Case Study: Substitutions in a Minibinder Against Tryptophanase

The target is tryptophanase from Mycobacterium sp. JS623.

Target sequence: MGGVNTRSGAHKPTQRPVLPDDTKLAWELADTARNHLSAAETSSVHIAIGLGDQFAAIDLLLTVIAREQVHADADLMATVTAWLDCYRGHDDEPRLRDLLAGVAAGACPARAPDAVRRDDPGLDAATA

Starting design, a 68-residue minibinder: SRRRVMLLIALMRLRADLAGTPEAEEIFEEFARIVRANPDGEFSKKEIKKARKLVKKLNKLAEEKEAN

Co-folded model of the target and the binder:
Amino acid sequence: MGGVNTRSGAHKPTQRPVLPDDTKLAWELADTARNHLSAAETSSVHIAIGLGDQFAAIDLLLTVIAREQVHADADLMATVTAWLDCYRGHDDEPRLRDLLAGVAAGACPARAPDAVRRDDPGLDAATA
Amino acid sequence: SRRRVMLLIALMRLRADLAGTPEAEEIFEEFARIVRANPDGEFSKKEIKKARKLVKKLNKLAEEKEAN
């Protein structure tokens, strides 16, 4: 019983938002963007993750992915969308949703309907 | 904690990138105080917000150094 530990003077936002694996999401985005991050940006992402500030890490990573027009898998983008849905009402959520739309459209910049994005699964399997 | 070790490694890498930058050393000292105050790697929202600002300053210094 007993353990009501939130009462006073603590900003304990760790209960919200809840996402099954926002640390894993941050690392997947970092992997996607790794060749496009400066050394300082790389350190900033790792520092943010180490602080438990996955929001800041993901914000920076999405900014880089959108800026550099980095290819991001549809599964990864769906995970980011689900992550953002846990942040409805957050001040930064609308901005990040706009960034996310830019990343999805910029999978091939300015030409979303082309179906030009091809991961050749055979080549991926060969590297695993 | 693994997050704390990862945090320290990332800070050390950034510190090495900024070697010879006196302003950065004061920022790293301030950051170190936050990390030492939280040995289990659990940081309050206020501490995270402060650490985020410190990282922003370090990034600016790193960009200035790389531009030269």

Every structure and every effect described here was computed by a structure prediction model, not measured, and may not reflect real binding.

Trial 1 combined Leu11Glu, Phe31Ile and Ala62Gly. In the starting design, Leu11 on the binder's first helix lay against the target's Ile47, Phe31 on the second helix covered the target's Ile47 and Leu51, and Ala62 on the third helix had no lasting contact. Together the substitutions were predicted to be strongly deleterious. The model could not place the variant with confidence, so its new contacts are unknown. A likely contributor is the charge of Glu11, which would sit poorly against a nonpolar isoleucine. The starting design remained the best design so far.

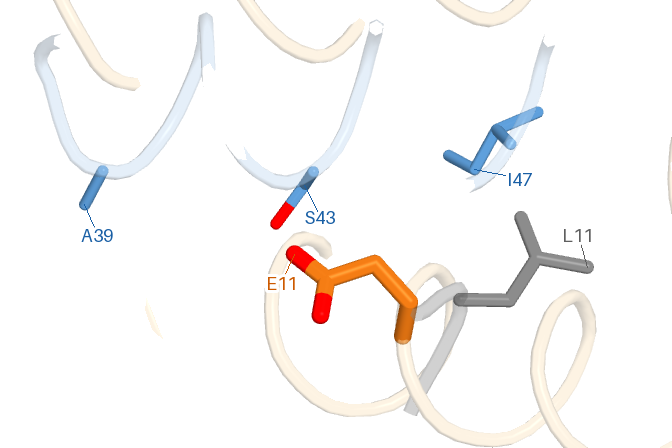
Leu11Glu in close-up, with the old side chain gray, the new one orange and the target's Ala39, Ser43 and Ile47 blue; the variant is laid onto the earlier design's pose. Throughout, dashed lines are the polar contacts of just the one model drawn; a bond that most other predictions lack is treated as absent in the text.

Trial 2 brought Arg3Tyr, Leu7Asn and Asn59Ile. On the first helix, Arg3 rested on the target's Gly50, and Leu7 nestled among the target's Ile47, Gly50 and Leu51. On the third helix, Asn59 touched the target's Ala40 and hydrogen-bonded to its Ser44. The set was predicted to be strongly deleterious, again without a reliable pose. Asn7 would put a polar group where leucine had met mostly nonpolar neighbors, which may explain part of the loss, but the three effects cannot be separated. The starting design was kept.

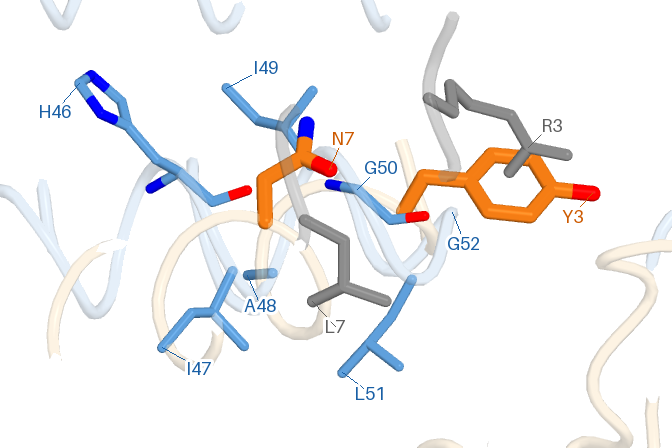
Arg3Tyr and Leu7Asn near the target's Ile47, Gly50 and Leu51, with the variant laid onto the earlier design's pose.

Trial 3 paired Ile48Lys with Arg52Lys, both on the third helix. Ile48 packed against the target's Asp53, and Arg52 formed a salt bridge with that same aspartate. The pair was predicted to be strongly deleterious, and the model settled on no dependable arrangement. Both new lysines carry the charge that should attract Asp53, so charge alone evidently did not suffice; losing the nonpolar side chain at position 48 may have mattered. The starting design stayed in place.

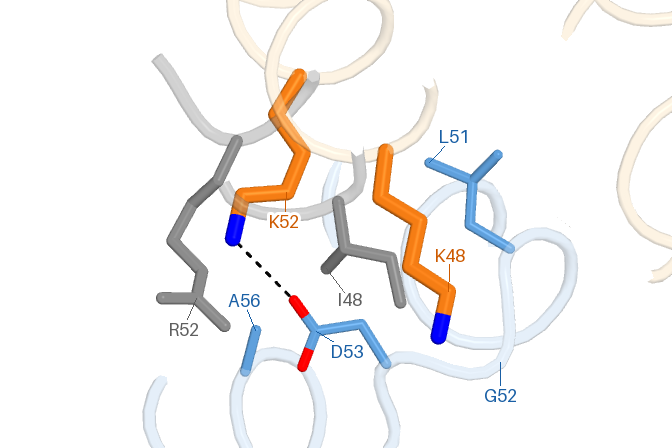
Ile48Lys and Arg52Lys beside the target's Leu51, Gly52, Asp53 and Ala56.

Trial 4 made one substitution, Thr21Ser, in a binder loop where Thr21 had no steady contact with the target. It was predicted to be neutral. Ser21 touched nothing either, as might be expected of a small polar residue replacing another away from the interface. Some contacts shifted elsewhere: Arg3 moved from the target's Gly50 to its Thr23, Met6 gained the target's His46, Ala10 lost that histidine, and Leu7 lost the target's Leu51. The starting design was still the best design so far.

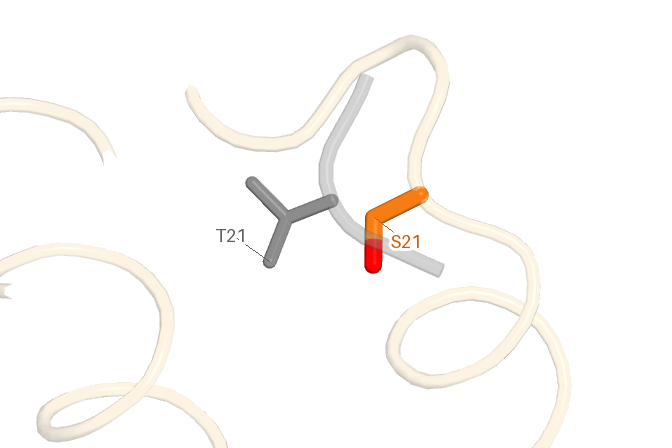
Thr21Ser in the binder's loop, with no target residue close enough to be drawn.

Trial 5 tested Ile48Thr alone, at the position where isoleucine packed against the target's Asp53. It was predicted to be strongly deleterious, with no trustworthy pose to show what Thr48 would touch. Because nothing else changed, the loss belongs to this position. Threonine is smaller and more polar than isoleucine, so a bulky nonpolar side chain appears to be needed here. The starting design was retained.

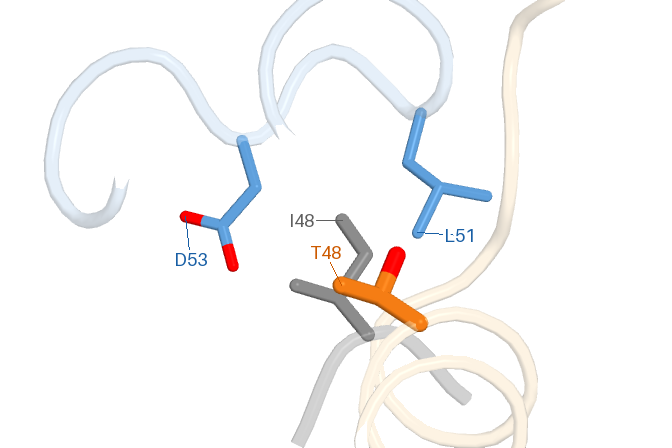
Ile48Thr next to the target's Leu51 and Asp53.

Trial 6 joined Arg13Ile, Leu14Ile and Lys46Tyr. Leu14, on the first helix, packed against the target's Ser43; Arg13 on that helix and Lys46 on the third had no steady contact. The combination was predicted to be strongly deleterious, and the interface could not be modelled confidently. Leucine and isoleucine are alike in size and polarity, so the contacts offer no clear reason, and any of the three could be responsible. The starting design carried on unchanged.

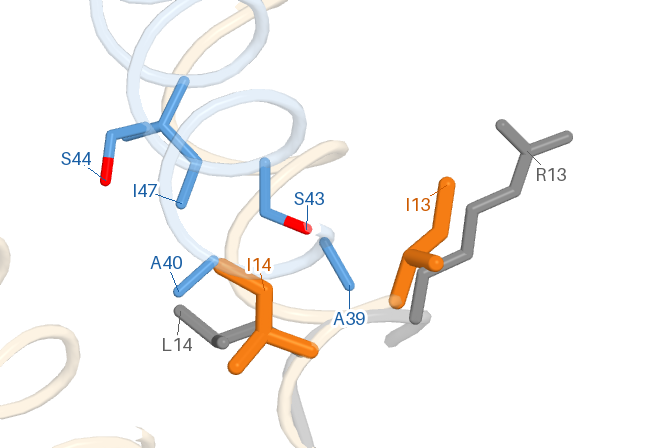
Arg13Ile and Leu14Ile near the target's Ala40, Ser43 and Ile47, with the variant laid onto the earlier design's pose.

Trial 7 coupled Phe31Met with Lys45Glu. Phe31 covered the target's Ile47 and Leu51, while Lys45 on the third helix made no steady contact. The pair was predicted to be deleterious, and where Met31 would settle remained uncertain. Methionine is nonpolar but lacks the aromatic ring, which may have weakened the cover over these two target residues; the charge reversal at position 45 could also have contributed. The starting design was not replaced.

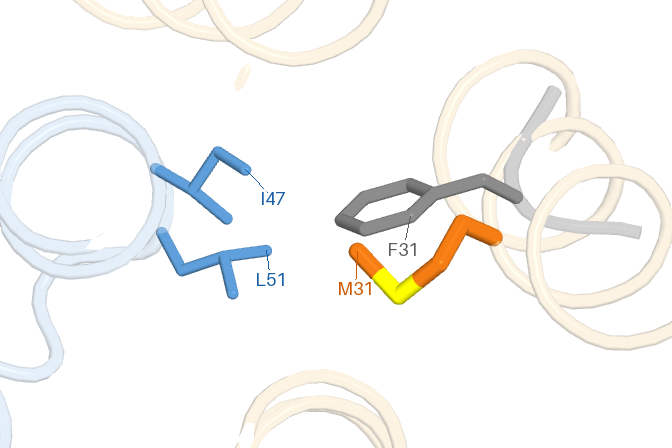
Phe31Met facing the target's Ile47 and Leu51.

Trial 8 put together Phe31Trp, Lys46Tyr and Arg52Asp. Phe31 again met the target's Ile47 and Leu51, Lys46 had no steady contact, and Arg52 held its salt bridge with the target's Asp53. The set was predicted to be strongly deleterious, with no pose firm enough to interpret. The plainest suspect is Asp52, whose negative charge would repel Asp53 rather than pair with it, though the other two substitutions cannot be cleared. The starting design remained in front.

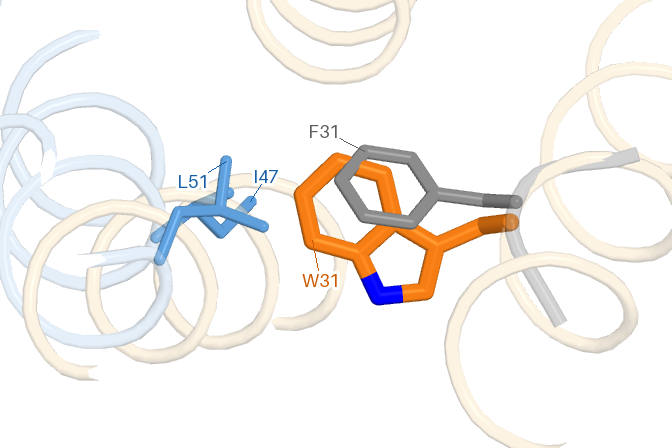
Phe31Trp at the target's Ile47 and Leu51, from the variant that also carries Lys46Tyr and Arg52Asp, laid onto the earlier design's pose.

Trial 9 matched Leu11Tyr with Phe31Trp, two positions that both touched the target's Ile47. It was predicted to be strongly deleterious, and the model again gave no confident placement. Both new side chains are larger than the old, so crowding around Ile47 is a reasonable guess, but neither substitution was tested by itself. The starting design was still the one to beat.

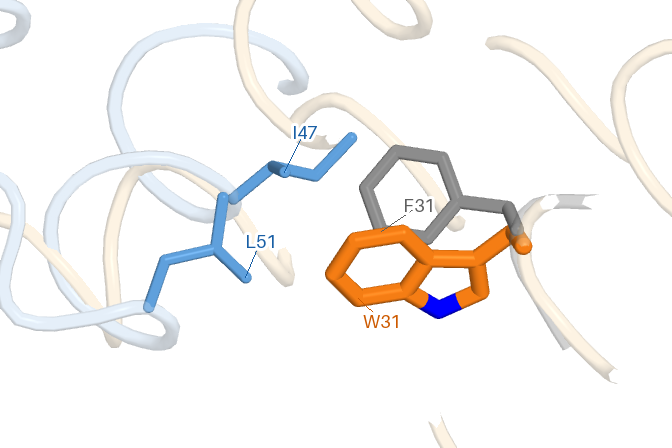
Phe31Trp at the target's Ile47 and Leu51, from the variant that also carries Leu11Tyr, laid onto the earlier design's pose.

Trial 10 introduced Arg3Lys and Asn59Met. Arg3 rested on the target's Gly50; Asn59 touched the target's Ala40 and hydrogen-bonded to its Ser44. Together they were predicted to be strongly beneficial, and the variant became the best design so far. Lys3 only grazed Gly50, whereas Met59 lay against the target's Ala40, Glu41 and Ser44, and Leu14 gained contact with Ala40. The longer nonpolar side chain of Met59 may have more than made up for the lost hydrogen bond, though the two substitutions were not separated.

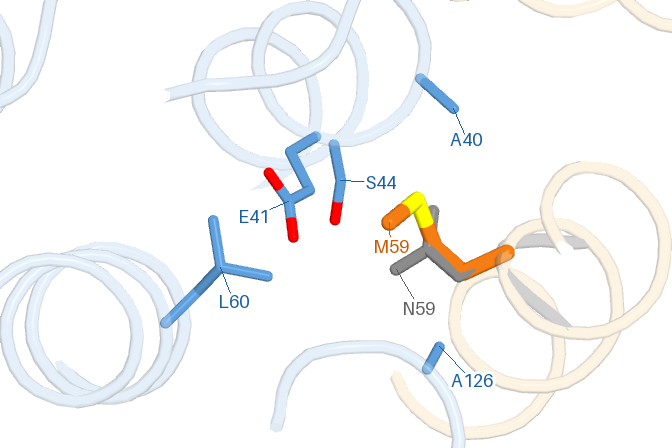
Asn59Met among the target's Ala40, Glu41 and Ser44, with the old binder laid onto the new pose.

Trial 11 changed only Met6Leu. On the first helix, Met6 packed against the target's Trp27 and Ile49. The substitution was predicted to be beneficial, and the variant became the new best design so far. Leu6 kept both contacts and added the target's His46, while Lys3 now rested properly on Gly50. Leucine is also nonpolar, which suits this pocket of large side chains, and the added contacts may account for the gain.

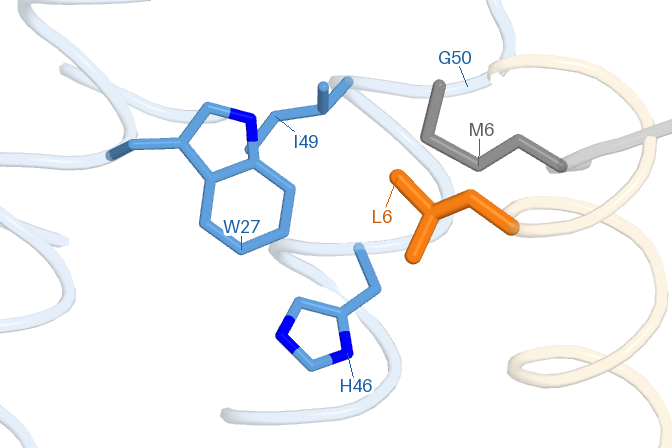
Met6Leu beside the target's Trp27, His46, Ile49 and Gly50.

Trial 12 combined Leu7Ile and Leu14Tyr, both on the first helix. Leu7 contacted the target's Ile47, Gly50 and Leu51, and Leu14 the target's Ala40 and Ser43. The pair was predicted to be strongly deleterious, with no reliable pose. Leu7Ile keeps the nonpolar character and Leu14Tyr adds bulk and a hydroxyl, but nothing here shows which did the harm. The design carrying Lys3, Leu6 and Met59 was kept.

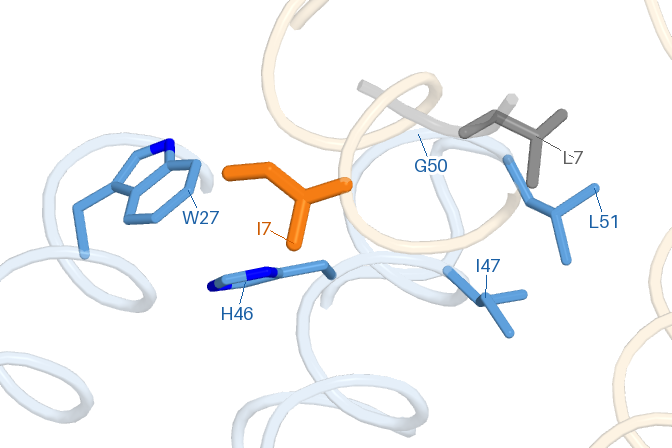
Leu7Ile near the target's Ile47, Gly50 and Leu51, with the variant laid onto the earlier design's pose.

Trial 13 made Leu6Ile and Glu66Ala. Leu6 packed against the target's Trp27, His46 and Ile49, while Glu66, on the third helix, had no steady contact. The pair was predicted to be neutral. Ile6 kept Trp27 and His46 but lost Ile49, and Ala66 touched nothing. Another nonpolar side chain of equal size apparently serves about as well at position 6. The best design so far did not change.

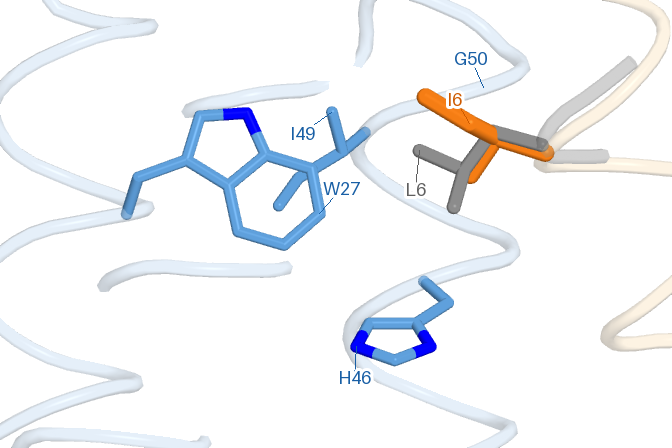
Leu6Ile beside the target's Trp27, His46 and Ile49.

Trial 14 brought Lys3Arg, Asp17Leu and Ala62Val. Lys3 rested on the target's Gly50, Asp17 at most brushed the target's Ala39 and Ala40, and Ala62 brushed Ala40. The set was predicted to be beneficial and became the best design so far. Arg3, the starting residue restored, still met Gly50; Leu17 now packed against Ala39 and Ala40, and Val62 against Ala40. Arg52 lost a contact with the target's Ala56. Larger nonpolar side chains facing alanines probably helped, but the individual shares are unknown.

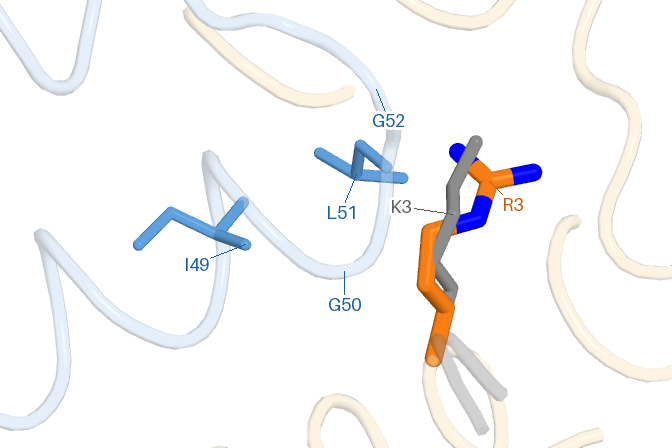
Lys3Arg near the target's Ile49, Gly50, Leu51 and Gly52.

Trial 15 tested Leu14Tyr alone, where leucine packed against the target's Ala40 and Ser43. It was predicted to be neutral. The side chain of Tyr14 hydrogen-bonded to Ser44 and to the backbone of Ala40, and also touched Ser43 and Ile47. Meanwhile Met59 lost Ala40 and Glu41, and Arg52 regained Ala56. The polar gains may have been offset by Met59's losses. The result also casts suspicion on Leu7Ile in trial 12, although the background there was slightly different. The design from trial 14 was kept.

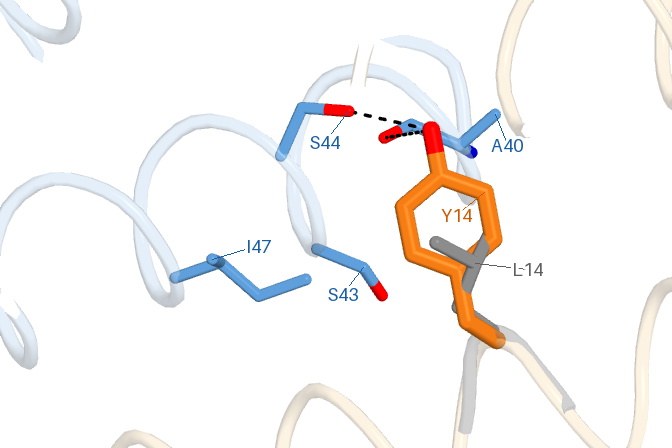
Leu14Tyr among the target's Ala40, Ser43, Ser44 and Ile47.

Trial 16 grouped Ala10Ile, Arg13Leu and Ala51Gly. Ala10, on the first helix, packed against the target's Ser43, His46 and Ile47; Arg13 only brushed Ser43 and His46; Ala51, on the third helix, lay against Leu51. The set was predicted to be strongly deleterious. Ile10 kept His46 and Ile47 but lost Ser43, Leu13 made no steady contact, and Gly51 hardly reached Leu51. Contacts by Leu11, Leu14 and Leu17 also thinned. The bulk of Ile10 may have disturbed a close fit, but the three effects remain entangled.

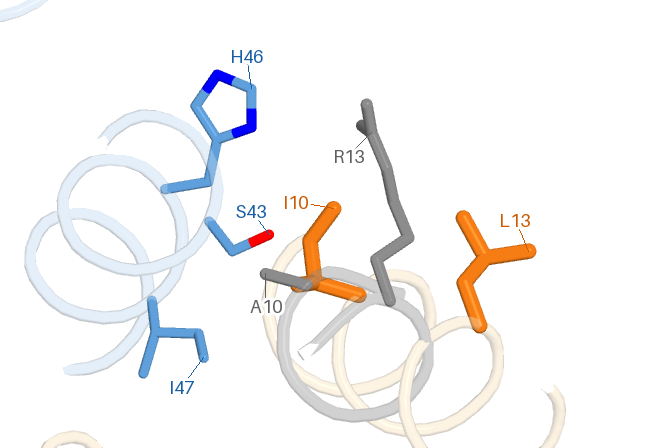
Ala10Ile and Arg13Leu near the target's Ser43, His46 and Ile47.

The best design overall was therefore the one from trial 14, which differs from the start by Met6Leu, Asp17Leu, Asn59Met and Ala62Val and is predicted to be a far better binder.

Final design: SRRRVLLLIALMRLRALLAGTPEAEEIFEEFARIVRANPDGEFSKKEIKKARKLVKKLMKLVEEKEAN

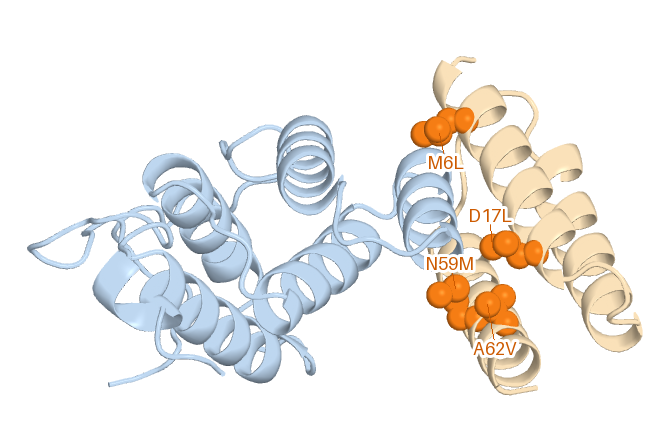
The whole final complex, with the target pale blue, the binder pale orange and the side chains that differ from the start shown as orange spheres.

What this target wants from a binder, as far as the predictions show, is a mostly nonpolar surface with one well-placed positive charge. On the first helix, the predictions favor leucine at positions 7 and 11, against the target's Ile47 and its neighbors; every replacement there came in a losing group. Position 6 suits leucine, with isoleucine about as good, against Trp27 and His46. Position 14 accepts leucine or tyrosine, and position 3 accepts arginine or lysine beside Gly50. Small Ala10 is the safer choice at its position. Near Ala39 and Ala40, the favored designs carry nonpolar Leu17, Met59 and Val62, though these arrived in combinations.

On the second helix, Phe31 covers Ile47 and Leu51, and isoleucine, methionine and tryptophan all appeared only in losing groups. On the third, Ile48 has the clearest support, since threonine alone was strongly deleterious. Arg52 pairs with the target's Asp53, so a negative charge there is best avoided, although no substitution at position 52 was tested alone. Phe43 and Val55 also touch the target but were never varied, so their importance remains open.